# Nanobody mutations against a DUF306 domain-containing protein

## The site

A site that combines exposed backbone with nonpolar side chains poses two chemical demands at once: a binder must replace the water around the polar groups and fit closely against the greasy ones. Here the site belonged to a DUF306 domain-containing protein from Paracoccaceae, and the binder was a nanobody. All structures and effects were computed predictions, with nothing measured in a laboratory.

Target sequence: MKRPLLACLILLAACQSDGPTLAQEWVLQAKGARPVTLDLREPGRAAGQAPCNRWFATVEGTLPAFRLSGIGATRMACPDLAAETAFLATLSRVTRAQVQEGMLVLEGPGGEMLQFLPKTP

Starting nanobody: QVQLVESGGGSVQAGGSLRLSCAASGSISSIKAMAWFRQAPGKGREGVAVIEVAIKYADAVKGRFTISQDNAKNTLYLQMNSLKPEDTAMYYCAASKDPSVNNFARLQKKIDYWGQGTQVTVSS

Here is the predicted structure of the unmutated complex.
């Protein structure tokens, strides 16, 4: 039978350098009292905790291209709403993603970055 | 009142690495951003990296330096890899209660607290 099926399995096993995969829960490195999170475990979806509210979006692109669309959030009032607005605005500008040394880095135009560590070591 | 104490400076050969630490204490709940600045001999102080909601690096260090923090220990870090002689400078930890945003020159004018600095020397 055809080598393509076996080669695909070997490629999937070689691509099991999934140690640095996106499909996990991440915690933002930022100033703030409450953890800000990004959950990428569901394919094509992003969700998490922003400074005040839960947030969610659709993930588009193939790495390193990475874009969040349809960004929504719950609407609780809280003292950290300015920080939440900044976080969601930065998310809306992200165009690239990569995993470097165990960190997830999302980058927008102008050199803005969101740096995440795995939620679970 | 916030106190910032840097450590981890020293001498290293080009291509080497150093990790700077900045321990923050006092009324730190008011701090909205922390940053690293540096001043080379005969030069003005310049921004290196800042963390608030987002992170930004100076172009000269992007890809070589990584800012990070441990909120449980109230400590800011700067991992410096692939060091070059032009990275030689006094490095300062800085904190702001009301950070600006888009460039280090404006951020420098918004800094409320400075550390005493730690020397980094990179030899050829």
């Amino acid at each position: 039978m055809k080598r393509p099926l076996l080669a695909c399995l070997i490629l999937l096993a070689a691509c099991q350098s999934d140690g640095p995969t996106l499909a996990q829960e991440w915690v933002l490195q930022a100033k703030g009292a409450r953890p800000v999170t990004l959950d990428l475990r569901e394919p094509g979806r992003a969700a998490g905790q922003a400074p005040c509210n839960r947030w969610f979006a659709t993930v588009e692109g193939t790495l390193p291209a990475f874009r969040l669309s349809g960004i929504g959030a719950t609407r609780m009032a809280c003292p950290d709403l300015a920080a939440e607005t900044a976080f969601l605005a930065t998310l809306s500008r992200v165009t690239r993603a990569q995993v470097q040394e165990g960190m997830l880095v999302l980058e927008g135009p102008g050199g803005e970055m969101l740096q995440f560590l795995p939620k679970t070591p | 009142q916030v106190q910032l104490v840097e450590s981890g400076g020293g001498s290293v050969q080009a291509g080497g690495s150093l990790r700077l630490s900045c321990a923050a204490s006092g009324s730190i709940s008011s701090i909205k951003a922390m940053a690293w600045f540096r001043q080379a001999p005969g030069k003005g102080r310049e921004g290196v990296a800042v963390i608030e909601v987002a992170i930004k690096y100076a172009d000269a260090v992007k890809g070589r330096f990584t800012i990070s923090q441990d909120n449980a220990k109230n400590t800011l870090y700067l991992q410096m890899n692939s060091l070059k002689p032009e990275d030689t400078a006094m490095y300062y930890c800085a904190a702001s209660k009301d950070p600006s945003v888009n460039n280090f020159a404006r951020l420098q004018k918004k800094i409320d607290y400075w550390g005493q600095g730690t020397q980094v020397t990179v030899s050829s």

Residues were numbered sequentially along each chain, without an antibody numbering scheme. Initially, E52 and V53 of the binder's CDR2 loop engaged the backbone of target K31 and a target helix, respectively. Binder I55 and Y57 met the target strand bearing M113 and Q115, and framework K62 formed a salt bridge with target E107. Each candidate was made from the best design so far, the parent sequence, and compared with it.

## CDR2 across the target strand and helix

The first candidate carried I to V at position 55, where isoleucine shared a backbone hydrogen bond with target M113 and rested against target Q115. The predicted effect on binding was favorable, and this became the parent sequence. Valine kept both interactions and also nestled against target M113, suggesting that the shorter branched side chain fitted the strand better.

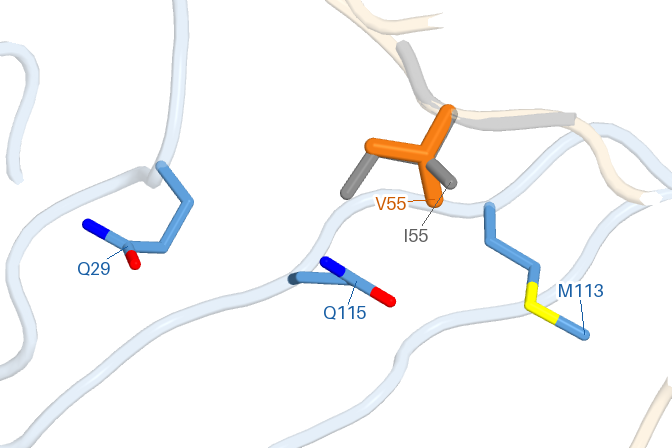
I to V at position 55, with the old side chain gray, the new one orange, and target Q29, M113 and Q115 blue. Here and below, any dashes link polar atoms that lie close in one sampled model; a bond that most other predictions lack is treated as absent in the text.

I to V at position 51 was paired with Y to F at position 57. The isoleucine had contacted target Q29 and A30, while the tyrosine lay against target M113 and Q115 and hydrogen-bonded to the latter. With these mutations, predicted binding weakened sharply. Valine only grazed its neighbors, and phenylalanine, lacking the hydroxyl, retained only target M113. Either loss could have been responsible.

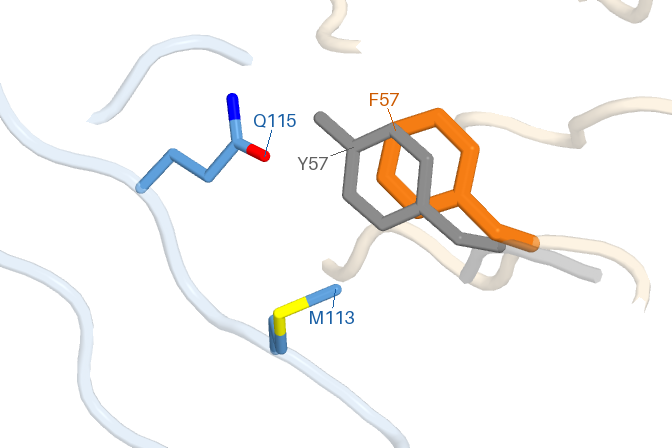
Y to F at position 57, beside target M113 and Q115.

V to I at position 53 came with V to L at position 101. Binder V53 had touched target A83, A86 and F87, whereas V101, in CDR3, had no stable contact. The pair was predicted to strengthen binding and was carried forward. Isoleucine contacted target F87 and leucine had no steady partner in this model, so the contacts did not explain the gain.

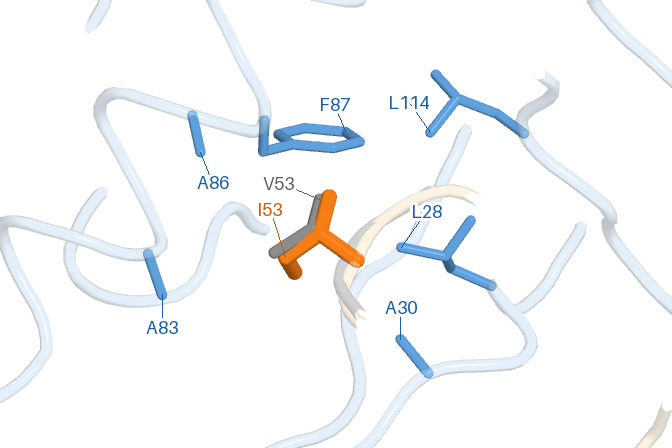
V to I at position 53, among target L28, A30, A83, A86, F87 and L114.

E to Y at position 52 replaced a glutamate that now only brushed target Q29, A30 and K31. Relative to the parent sequence, the candidate was modelled as a far poorer binder. Tyrosine made only marginal contact with target A30, K31 and A83. Added bulk, or the loss of negative charge near the target lysine, may have mattered.

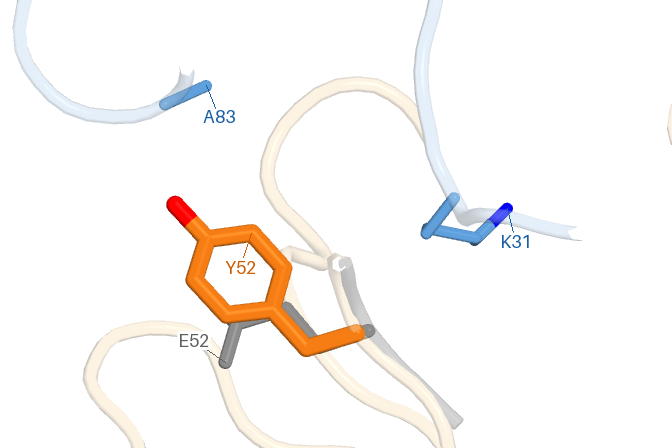
E to Y at position 52, near target K31 and A83.

A to G at position 54 accompanied Y to R at position 57. The alanine had skimmed target M113 and L114, and the tyrosine had engaged target M113 and Q115. Should the binder carry both, its affinity was expected to fall steeply. Glycine remained peripheral, while arginine kept target M113 but lost the hydrogen bond to Q115. That loss or glycine's flexibility could have contributed.

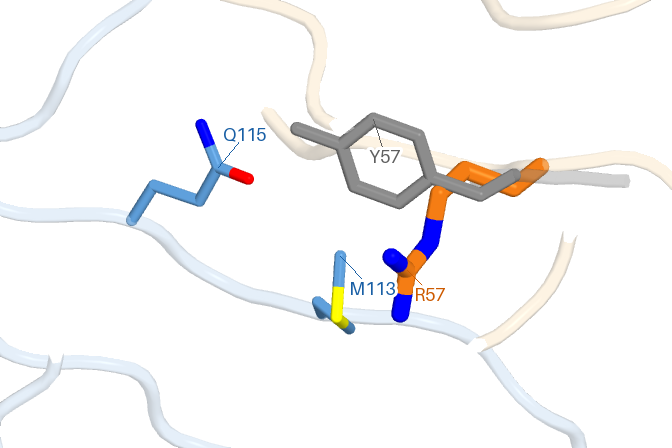
Y to R at position 57, beside target M113 and Q115.

## CDR1, CDR2 and the flanking target loops

K to D at position 32 was combined with V to S at position 55. The lysine had lightly touched target K31, and the valine had rested on target M113 and Q115. Predicted binding went down. Serine kept the backbone bond to target M113 and hydrogen-bonded to Q115, but this perhaps failed to replace valine's nonpolar contact. Aspartate stayed marginal, although its reversed charge might also have counted.

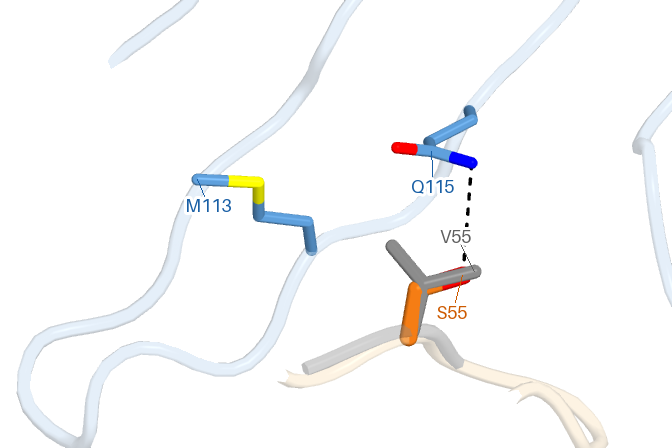
V to S at position 55, beside target M113 and Q115.

I to E at position 51 and K to Y at position 56 replaced an isoleucine against target Q29 and a lysine loosely adjoining target G110 and G111. The computed effect was strongly unfavorable. Tyrosine reached target E112, but glutamate scarcely met target Q29, and binder Y57 lost its hydrogen bond. A charge at the formerly nonpolar position 51 was one plausible cause.

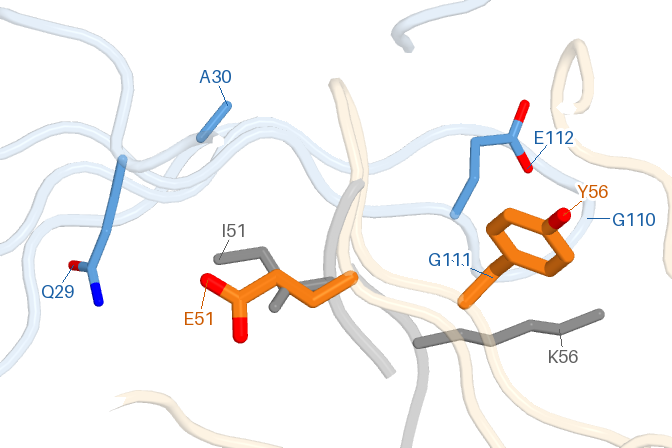
I to E at position 51 and K to Y at position 56, with target Q29, A30, G110, G111 and E112.

I to T at position 53 and Y to A at position 57 altered the residues contacting target F87 and target M113 and Q115, respectively. With both mutations, modelled binding weakened greatly. Threonine still met target F87, but alanine had no stable contact, and binder K62 lost contact with target M113. Removing the ring and adding polarity beside the helix may both have been costly.

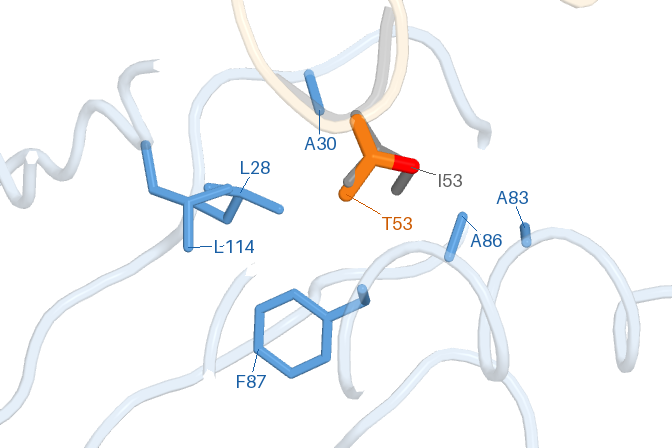
I to T at position 53, among target L28, A30, A83, A86, F87 and L114.

K to R at position 56 exchanged the lysine at the fringe of target G110 and G111. It was predicted to leave binding about unchanged, and the parent sequence was retained. Arginine hydrogen-bonded to the backbone of target G110, a bond that perhaps offered little over one to water.

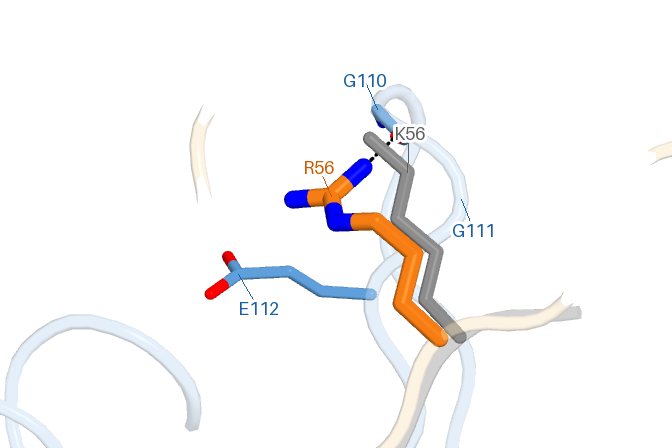
K to R at position 56, near target G110, G111 and E112.

I to S at position 28 and K to P at position 32 both fell in CDR1, where the isoleucine had no steady target contact and the lysine grazed target K31. The candidate was a better predicted binder than the parent sequence and replaced it. Neither new residue gained contacts, although binder M34 displaced I31 in packing against target K31. Proline may have stiffened the loop, but the two mutations were not tested separately.

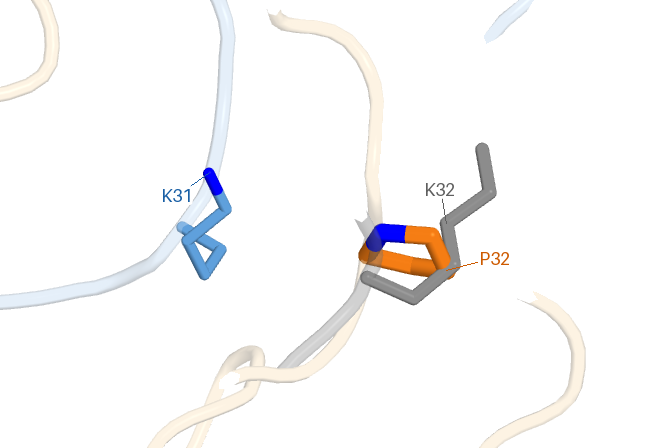
K to P at position 32, near target K31.

## The CDR2 side chains

I to V at position 51 was next combined with Y to W at position 57. The isoleucine had contacted target A30, and the tyrosine target M113 and Q115. Affinity was expected to drop substantially if the binder carried both. Valine merely brushed target K31, and tryptophan hardly engaged target M113 or Q115, suggesting that a larger ring could not reproduce tyrosine's fit.

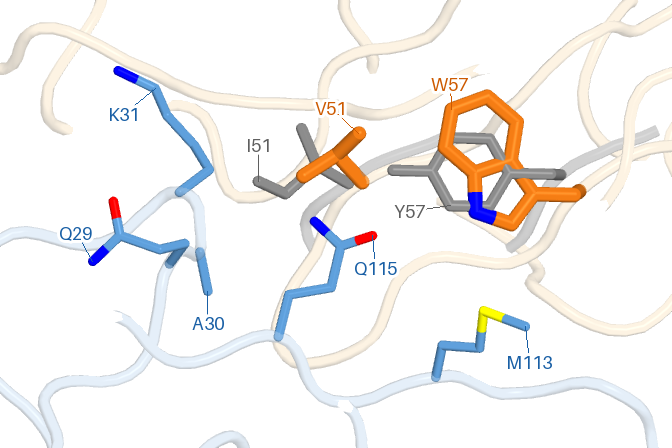
Y to W at position 57 and I to V at position 51, with target Q29, A30, K31, M113 and Q115.

I to L at position 31 accompanied Y to R at position 57. Binder I31 had made a backbone hydrogen bond to target K31, while Y57 held target M113 and Q115. Computed binding went far down. Leucine lost the backbone bond, arginine again kept only target M113, and binder E52 lost its backbone pairing with target K31. The damage therefore seemed to span both strand and loop.

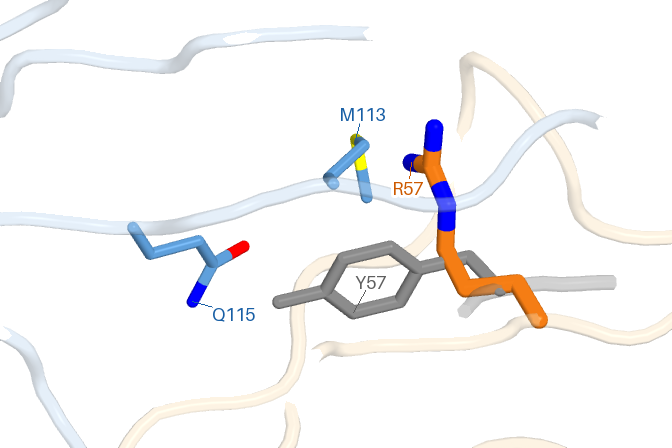
Y to R at position 57, with target M113 and Q115.

I to T at position 53 and V to K at position 55 replaced an isoleucine against target L28, A86 and F87 and a valine against target M113 and Q115. The prediction was strongly unfavorable. The binder could not be placed reliably, so no new contacts could be read. Making two nonpolar anchors polar was a likely cause.

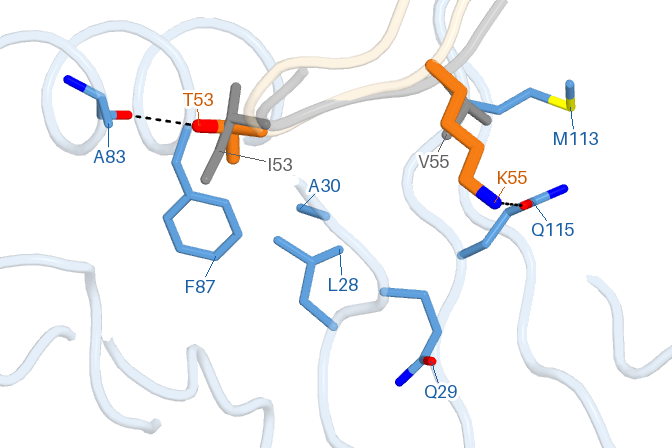
I to T at position 53 and V to K at position 55, with target L28, Q29, A30, A83, F87, M113 and Q115.

P to K at position 32 and V to I at position 55 restored two starting residues. The proline had skimmed target K31, and the valine had rested on target M113 and Q115. With the pair, predicted binding weakened markedly. Lysine stayed peripheral, and isoleucine kept its backbone bond to target M113 without packing against it. Poorer fit at the strand, a looser CDR1, or both could have explained this.

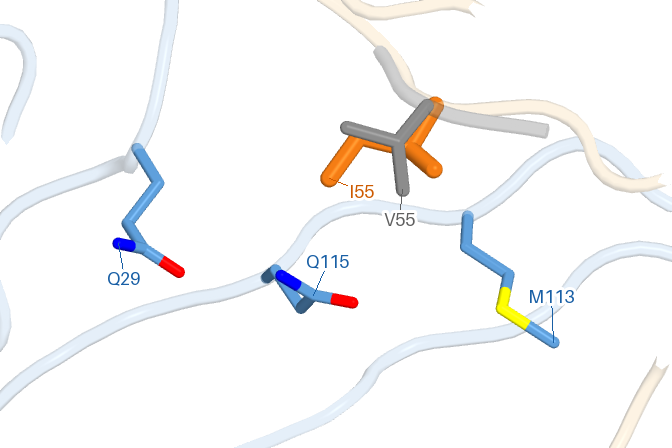
V to I at position 55, beside target Q29, M113 and Q115.

Y to H at position 57 changed only the tyrosine that lay across target M113 and Q115 and hydrogen-bonded to Q115. It was predicted to weaken binding greatly. Histidine scarcely reached target M113, and binder V55 and I67 each lost an interaction with the strand. Tyrosine thus appeared to support neighboring contacts as well as its own.

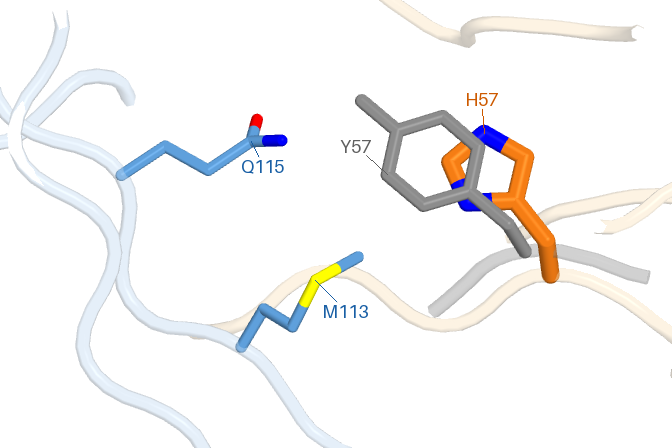
Y to H at position 57, beside target M113 and Q115.

## The target loop from Q29 to G32

I to Q at position 51 replaced the side chain resting on target A30. The candidate was a poorer predicted binder than the parent sequence. Glutamine hydrogen-bonded to the backbone of target Q29, but binder E52 and N71 lost their bonds to the same loop, and binder M34 lost contact with target K31. The new bond apparently came at the expense of the surrounding fit.

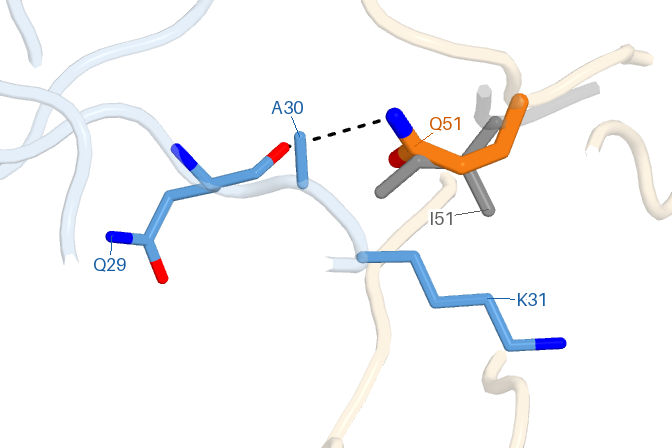
I to Q at position 51, near target Q29, A30 and K31.

I to K at position 31 altered a binder residue that made a backbone hydrogen bond to target K31. Should the binder carry it, affinity was expected to fall sharply. The new lysine kept that bond and pressed against the target lysine, while binder M34 and K56 lost contacts. Repulsion between the two positive charges was a plausible reason.

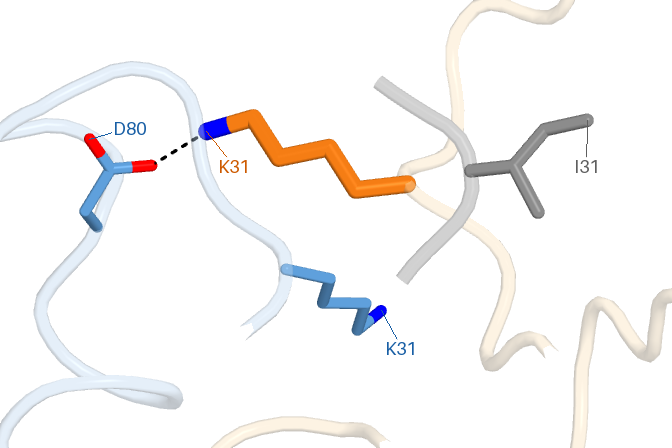
I to K at binder position 31, near target K31 and D80.

## The assembled interface

The best design combined I to S at position 28, K to P at position 32, V to I at position 53, I to V at position 55 and V to L at position 101. Its interface was confidently modelled, and it was predicted to bind far better than the starting nanobody.

Final sequence: QVQLVESGGGSVQAGGSLRLSCAASGSSSSIPAMAWFRQAPGKGREGVAVIEIAVKYADAVKGRFTISQDNAKNTLYLQMNSLKPEDTAMYYCAASKDPSLNNFARLQKKIDYWGQGTQVTVSS

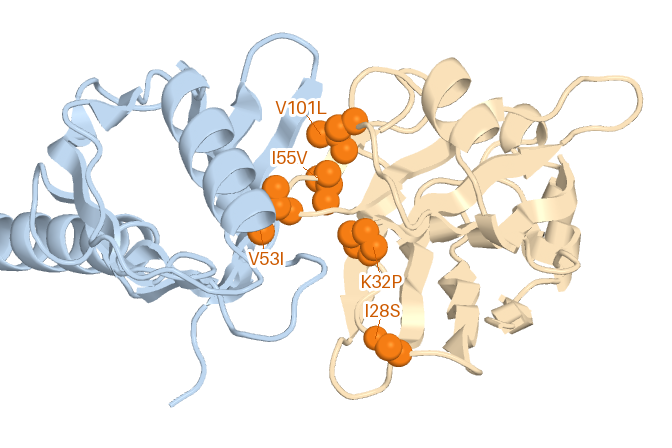
The final complex, with the target pale blue, the binder pale orange and side chains differing from the start as orange spheres.

The predictions favored a CDR2 that combined backbone hydrogen bonds with closely sized side chains: isoleucine at 51 against target A30, isoleucine at 53 against target L28, A86 and F87, and valine at 55 and tyrosine at 57 against target M113 and Q115. Near target K31, they favored retaining binder I31 and E52. Framework K62, T66, I67, Q69 and N71 extended the interface but were never varied. Binder I53 and L101, like S28 and P32, were gained only as a pair, while position 56 accepted lysine or arginine.

The predictions disfavored every candidate that replaced Y57 or put a polar side chain at 51, 53 or 55, even where a new hydrogen bond formed. They also argued against tyrosine at 52 and against lysine at binder position 31, beside the target's own positive charge.